Designing a minibinder against a cupin domain

Our target is a cupin domain-containing protein from Micrococcales, or possibly one domain of it: MSSEVQIDNPEVRATRWTLAQGEETGQHRHEYDYVVVPLAVARMQVHHADGTKTTSELATGESYYKPAGAEHNVRNEDAEVLDFVEVEIVRPRPQA

Our starting design is a minibinder of 64 residues: MNFDLDDADFAALRLRIRQMRRIERVLARILRGVSPETFREVLRTVARNLGLFEDDDGDYYPLY

Computed backbone of the complex, before any changes:
């Protein structure tokens, strides 16, 4: 597993995650709303804090928004490398 | 001319550019409150990750 902070400024933090088969991010909680930007076609196994598991299918360019507060561990169980960017919106929550 | 590798390379490039334009639309909506400078930095970073270079006019070219 590797992660690279590609942008870290007062407004956003962009982190690229690269997980080979069997690798995982580790349990973590998102402080900020963020966008997932897939860089390759892959399947993301998400182990949520409440014990549930979901599978998200990523397609290059099919970006999506996630609200702050998610707590989970992301794992790659497939041979394809899981490669995506998380763009965190560091400013206060948008409804403000 | 009619080299299959060259045709596949162009198709892959066009696909990546199309994907990048789709990313631009989603990010423009979600990052509305972010300064134009930061938004452009985000786009250039994502483009680079996809093997693309963004010029000053916003056009994309392949990286070597």
């Amino acid at each position: 597993m590797s992660s690279e902070v590609q942008i870290d400024n007062p407004e956003v933090r962009a982190t690229r995650w690269t997980l080979a088969q069997g690798e995982e991010t580790g349990q973590h909680r998102h402080e900020y709303d963020y966008v997932v930007v897939p860089l390759a076609v892959a399947r993301m196994q998400v182990h949520h804090a409440d014990g549930t598991k979901t599978t998200s299918e990523l397609a290059t360019g099919e970006s999506y928004y996630k609200p702050a507060g998610a707590e989970h561990n992301v794992r790659n169980e497939d041979a394809e490398v899981l490669d995506f960017v998380e763009v965190e919106i560091v400013r206060p929550r948008p409804q403000a | 001319m009619n080299f299959d590798l060259d045709d596949a390379d162009f198709a892959a490039l066009r696909l990546r550019i199309r994907q990048m334009r789709r990313i631009e639309r989603v990010l423009a909506r979600i990052l509305r409150g972010v300064s134009p400078e930061t938004f452009r930095e985000v786009l250039r970073t994502v483009a680079r990750n996809l093997g693309l270079f963004e010029d000053d006019d916003g056009d994309y070219y392949p990286l070597y």

The structures and effects here are all model-based predictions, untested by experiment.

The site lies mostly on the target's strands, where V35, V37, V87 and I89 form a hydrophobic surface. The binder's first helix lays I23, L27, I30 and L31 against it, while its Q19, R22 and V26 meet a target loop running from T60 to S63. In the binder's connecting loop, V34 and S35 meet the target's E11. The second helix then brings T38, E41, V42, T45, N49 and L50 to a patch that includes the target's Q6, I7, N9, R16 and L39.

Each step changes the best design so far, which we call the parent, and is judged against it.

We begin with L27M and T45V. Once they are made, the binder is predicted to grip the target about as tightly as the parent does. Methionine rests on the target's V35 just as leucine does. Valine, which is threonine with a methyl in place of the hydroxyl, still lies against the target's Q6 and I7, so that hydroxyl seems dispensable. We keep the parent.

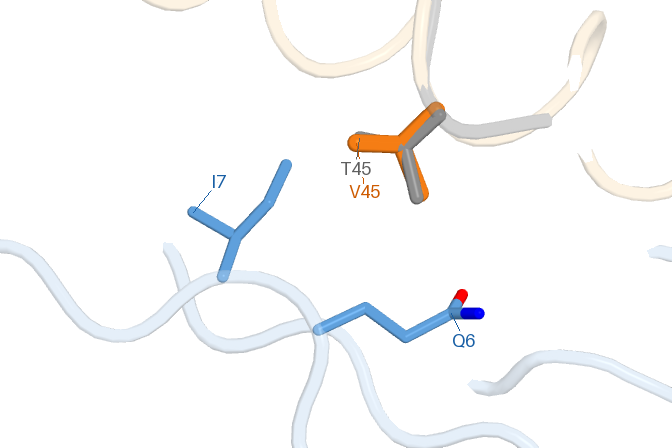
T45V beside the target's Q6 and I7, with the old side chain in gray, the new one in orange and target residues in blue. Each close-up shows one of several predicted models, with close polar atoms joined by dashes; the text counts only contacts that most of the models share.

In the variant with R22S and L50I, the binder's modelled hold on the target is essentially unchanged. Serine gives up the arginine's salt bridge to the target's E62 and sits against G61 instead, while isoleucine keeps the contact with the target's L39. The salt bridge may be worth little, though a paired change cannot settle that. Neither change is kept.

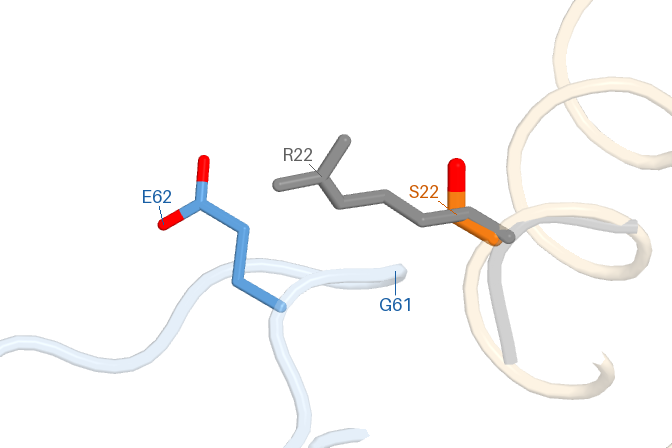
R22S with the target's G61 and E62.

Now two changes are made, I23L and N49H, and the computed outcome for binding is a decline. Leucine still touches the target's V37 and G61, and histidine, like asparagine, hydrogen bonds to the target's Q6 and R16. The visible loss is nearby, where the binder's T45 comes off the target's I7. One of the new shapes may fit less well, but we cannot say which. The parent stays.

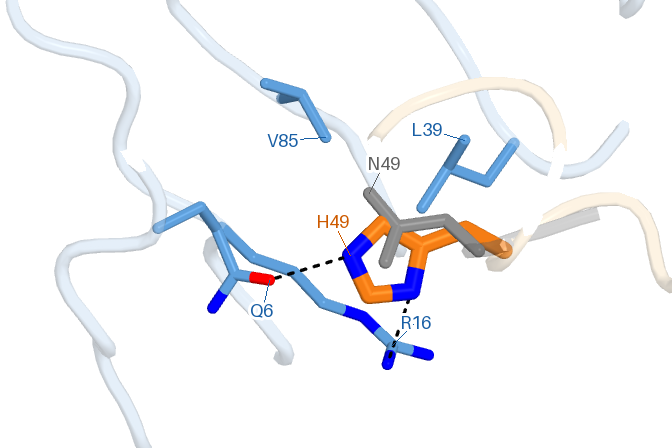
N49H among the target's Q6, R16, L39 and V85.

As far as binding goes, the pair I30M and E41M is predicted to be neutral. The binder's M30 covers the target's V35 and Y65 as isoleucine does, and M41 takes over the glutamate's contact with the target's I7. These flexible, greasy side chains find no new partners, and we leave both behind.

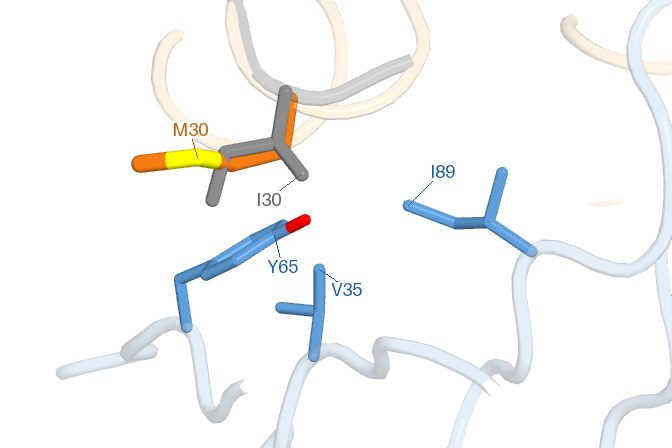
I30M with the target's V35, Y65 and I89.

The R22N variant's predicted binding parallels the parent's. The shorter, neutral asparagine loses the salt bridge to the target's E62 and only grazes G61. This time the change stands alone, so we have better grounds to think the bridge adds little, as is common when water competes for both charges. Arginine remains.

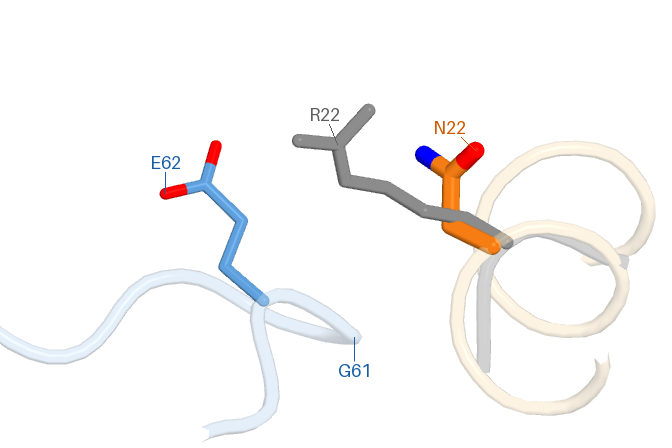
R22N near the target's G61 and E62.

Once N49R is made, we expect the binder to grip about as tightly as the parent. Arginine keeps the hydrogen bond to the target's Q6 and still lies on R16 and L39, but it trades the hydrogen bond to R16 for a close approach of two positive charges. The binder's T45 again leaves the target's I7, so that loss alone is unlikely to explain the decline with I23L and N49H. We stay with asparagine.

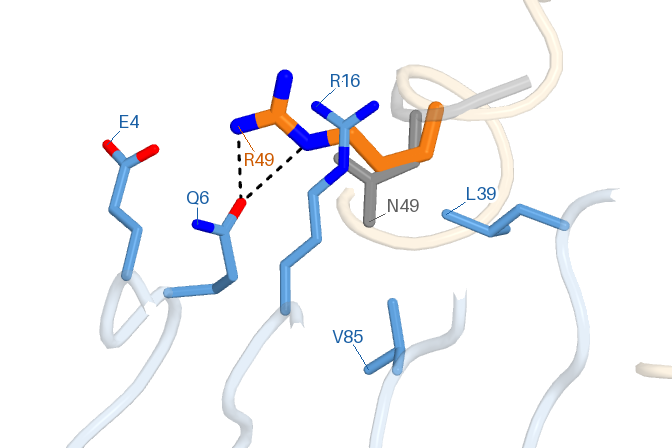
N49R among the target's E4, Q6, R16, L39 and V85.

In the T45M variant, the computed hold on the target is about the same. Methionine keeps the threonine's contacts with the target's Q6 and I7 and stretches on to V85. With valine tolerated earlier, this position looks accommodating, but the extra reach brings no clear reward, and the change is dropped.

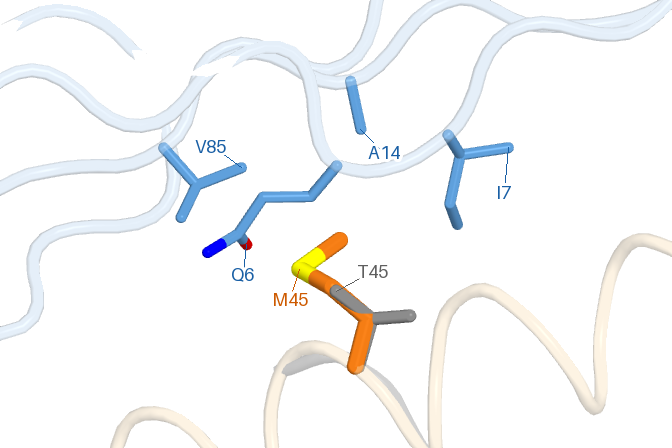
T45M with the target's Q6, I7, A14 and V85.

A change is made in the connecting loop, S35T, and the predicted outcome is no real difference in binding. Both residues hydrogen bond to the target's E11 through backbone and side chain, and threonine adds some packing against it. Presumably the shared backbone and hydroxyl already do the useful work. Serine stays.

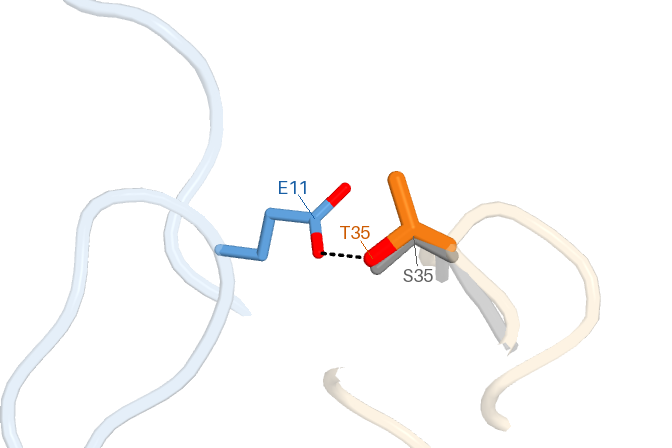
S35T beside the target's E11.

As far as binding goes, the pair I23D and I30A is predicted to be beneficial. In the parent, I23 lies on the target's V37 and G61. Aspartate leaves V37, stays on G61, and forms hydrogen bonds to both the backbone and the side chain of the target's S63. Further along the helix, I30 packs against the target's V35 and Y65, whereas the small alanine only brushes those residues and I89.

The neighbors adjust too. The binder's Q19 and R22 settle onto the target's G61, and its L27 reaches the target's V87. Meanwhile the binder's R22 and N49 stop packing against the target's E62 and R16, respectively. A plausible reading is that the carboxylate suits the hydrogen bond donors of this loop, while alanine lets the helix sit a little differently. The changes arrive together, so neither can claim the credit alone. Both go forward in the new parent.

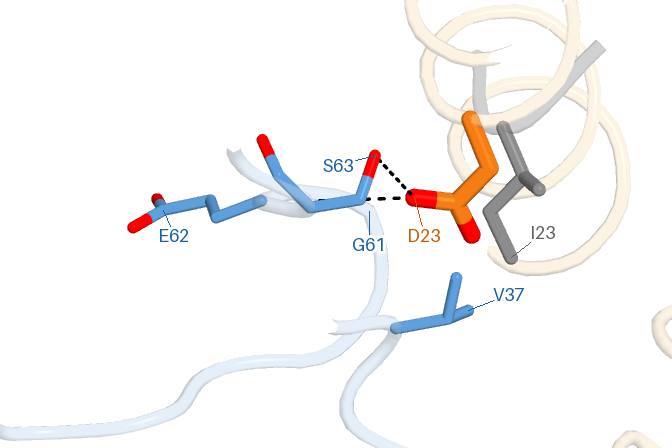
I23D with the target's V37, G61, E62 and S63.

The M1S variant's computed binding outperforms that of this new parent. Neither methionine nor serine makes a lasting contact with the target from the start of the binder's chain, so the contacts do not explain the gain. M1S joins I23D and I30A in the parent.

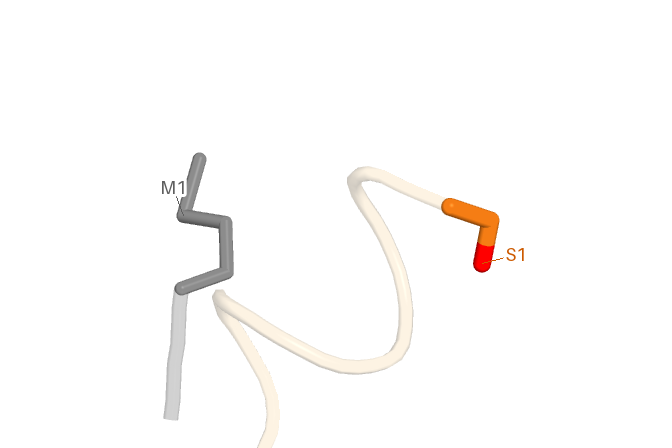
M1S, with the old binder laid onto the new pose and no target residue close enough to draw.

Once V34L is made, the modelled grip is about as tight as the parent's. Leucine keeps the valine's contact with the target's E11 and extends to R91. The binder's G33 also gains a backbone hydrogen bond to that arginine, and its V46 meets the target's V37. A busier interface, then, need not be a better one. The change is not kept.

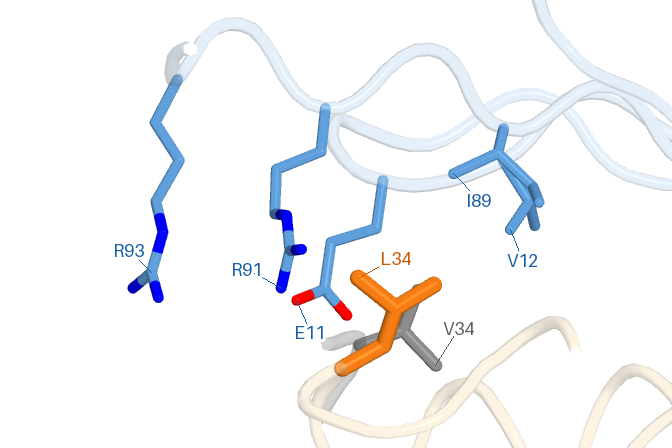
V34L among the target's E11, V12, I89, R91 and R93.

In the A28S variant, the predicted hold is effectively unchanged. This position is on the binder's first helix, right after L27, yet neither alanine nor serine steadily touches the target. The added hydroxyl apparently finds no partner there, and the parent stands.

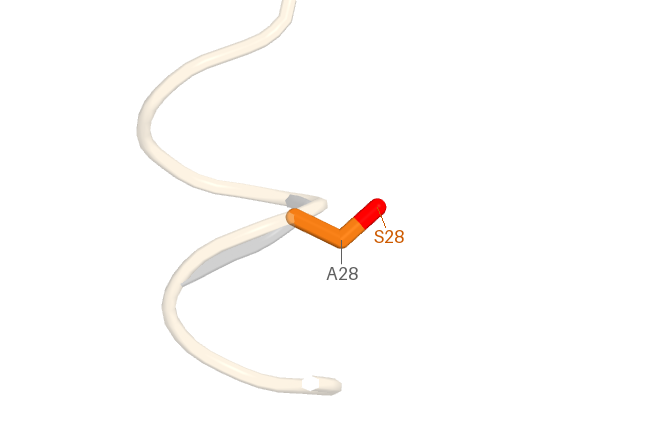
A28S, with no target residue near enough to draw.

A change is made near the binder's amino terminus, N2F, and the computed outcome is much the same binding. Neither the amide nor the aromatic ring engages the target consistently. Elsewhere, the salt bridge from the binder's R22 to the target's E62 disappears, again without evident cost. We keep asparagine.

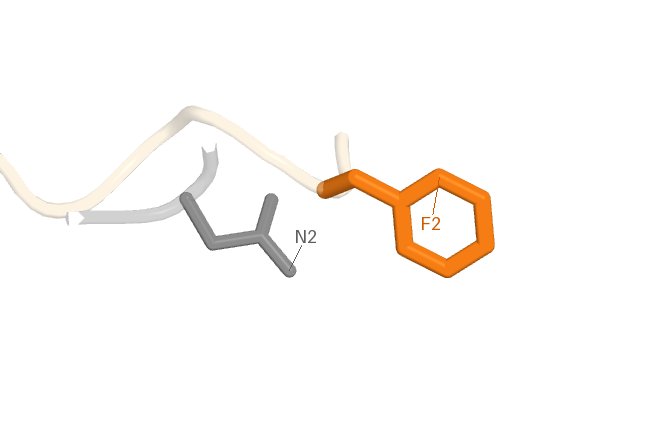
N2F, with the old binder laid onto the new pose and no target residue within drawing range.

For predicted binding, the combination of D7P and V34L is neutral. The binder's position 7 has no stable contact with the target as either aspartate or proline, and L34 once more adds the target's R91 to its contact with E11. Proline can disrupt a helix, but here it seems tolerated, perhaps because it lies well before the binding residues. Neither change goes forward.

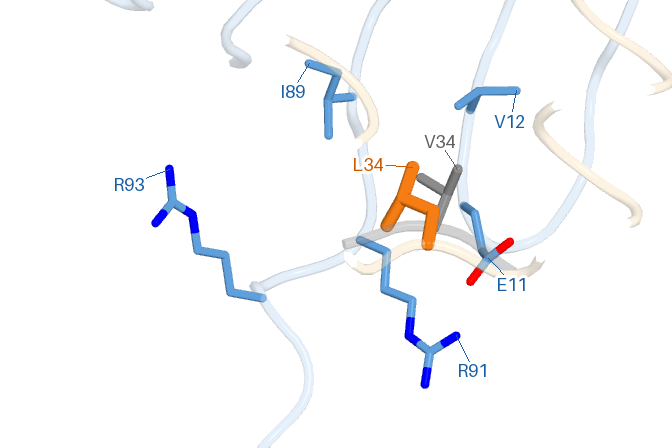
V34L with the target's E11, V12, I89, R91 and R93.

The E41F variant's modelled binding is on a par with the parent's. In this parent, glutamate lies on the target's I7 and hydrogen bonds to N9; phenylalanine keeps only the packing. On the other helix, the binder's Q19 loses its hydrogen bond to the target's T60, and its R22 loses both the packing on G61 and the bridge to E62. Either these contacts matter little or the ring makes up for them. Glutamate stays.

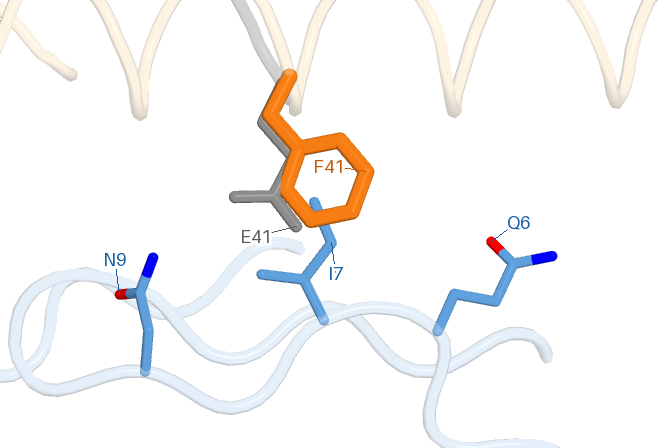
E41F beside the target's Q6, I7 and N9.

Once R32A is made, the binder is expected to grip about as tightly as the parent does. This residue of the connecting loop has no persistent contact with the target before or after, which probably explains why its length and charge can go. The parent is retained.

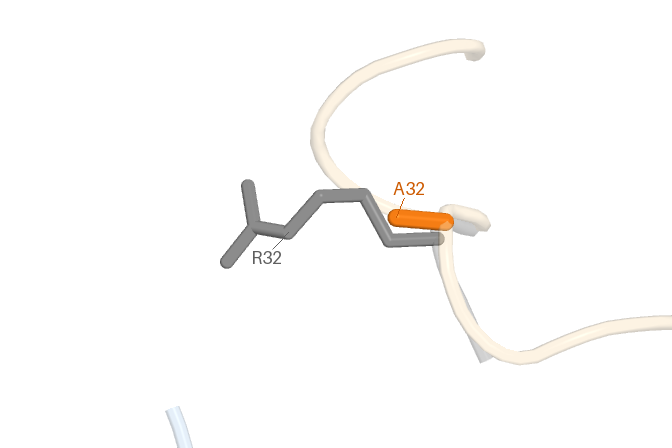
R32A, with no target residue close enough to show.

The best design overall carries M1S, I23D and I30A. Its interface is modelled with confidence, and it is predicted to bind better than the start.

Here is its sequence: SNFDLDDADFAALRLRIRQMRRDERVLARALRGVSPETFREVLRTVARNLGLFEDDDGDYYPLY

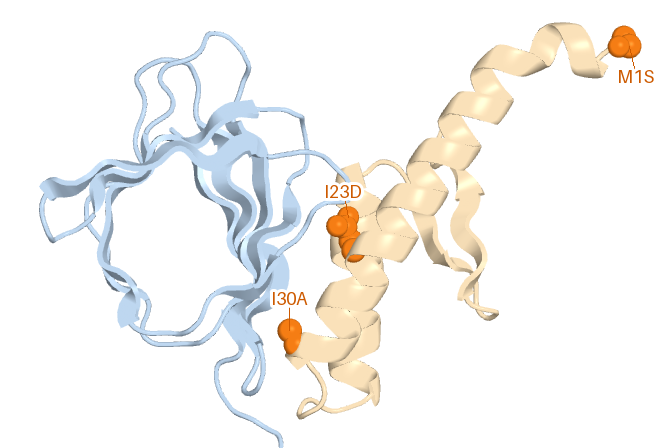
The whole final complex, with the target in pale blue, the binder in pale orange and the side chains that differ from the start as orange spheres.

So what does this target want? The predictions favor a hydrophobic center with hydrogen bonds around its edge. In the center, the binder's L27, L31 and V42 cover the target's V35, V87, I89, I7 and V12, with its L50 on the target's L39 to one side. At the edge, the binder's S35 and T38 bond to the target's E11, T38 also to N9, and N49 to the target's Q6 and R16. Several of these positions are never varied, so their importance is inferred from the structure.

On the first helix, the predictions favor aspartate at binder position 23, bonding to the target's S63, together with a small alanine at 30, which in the final design rests on the target's Y65. They also favor serine at position 1, for no visible reason. Binder positions 22, 41 and 45 accept quite different side chains, and extra hydrophobic bulk at 34, 41 or 45 brings no clear predicted gain in binding. The thing to avoid, on these predictions, is leucine at 23 combined with histidine at 49.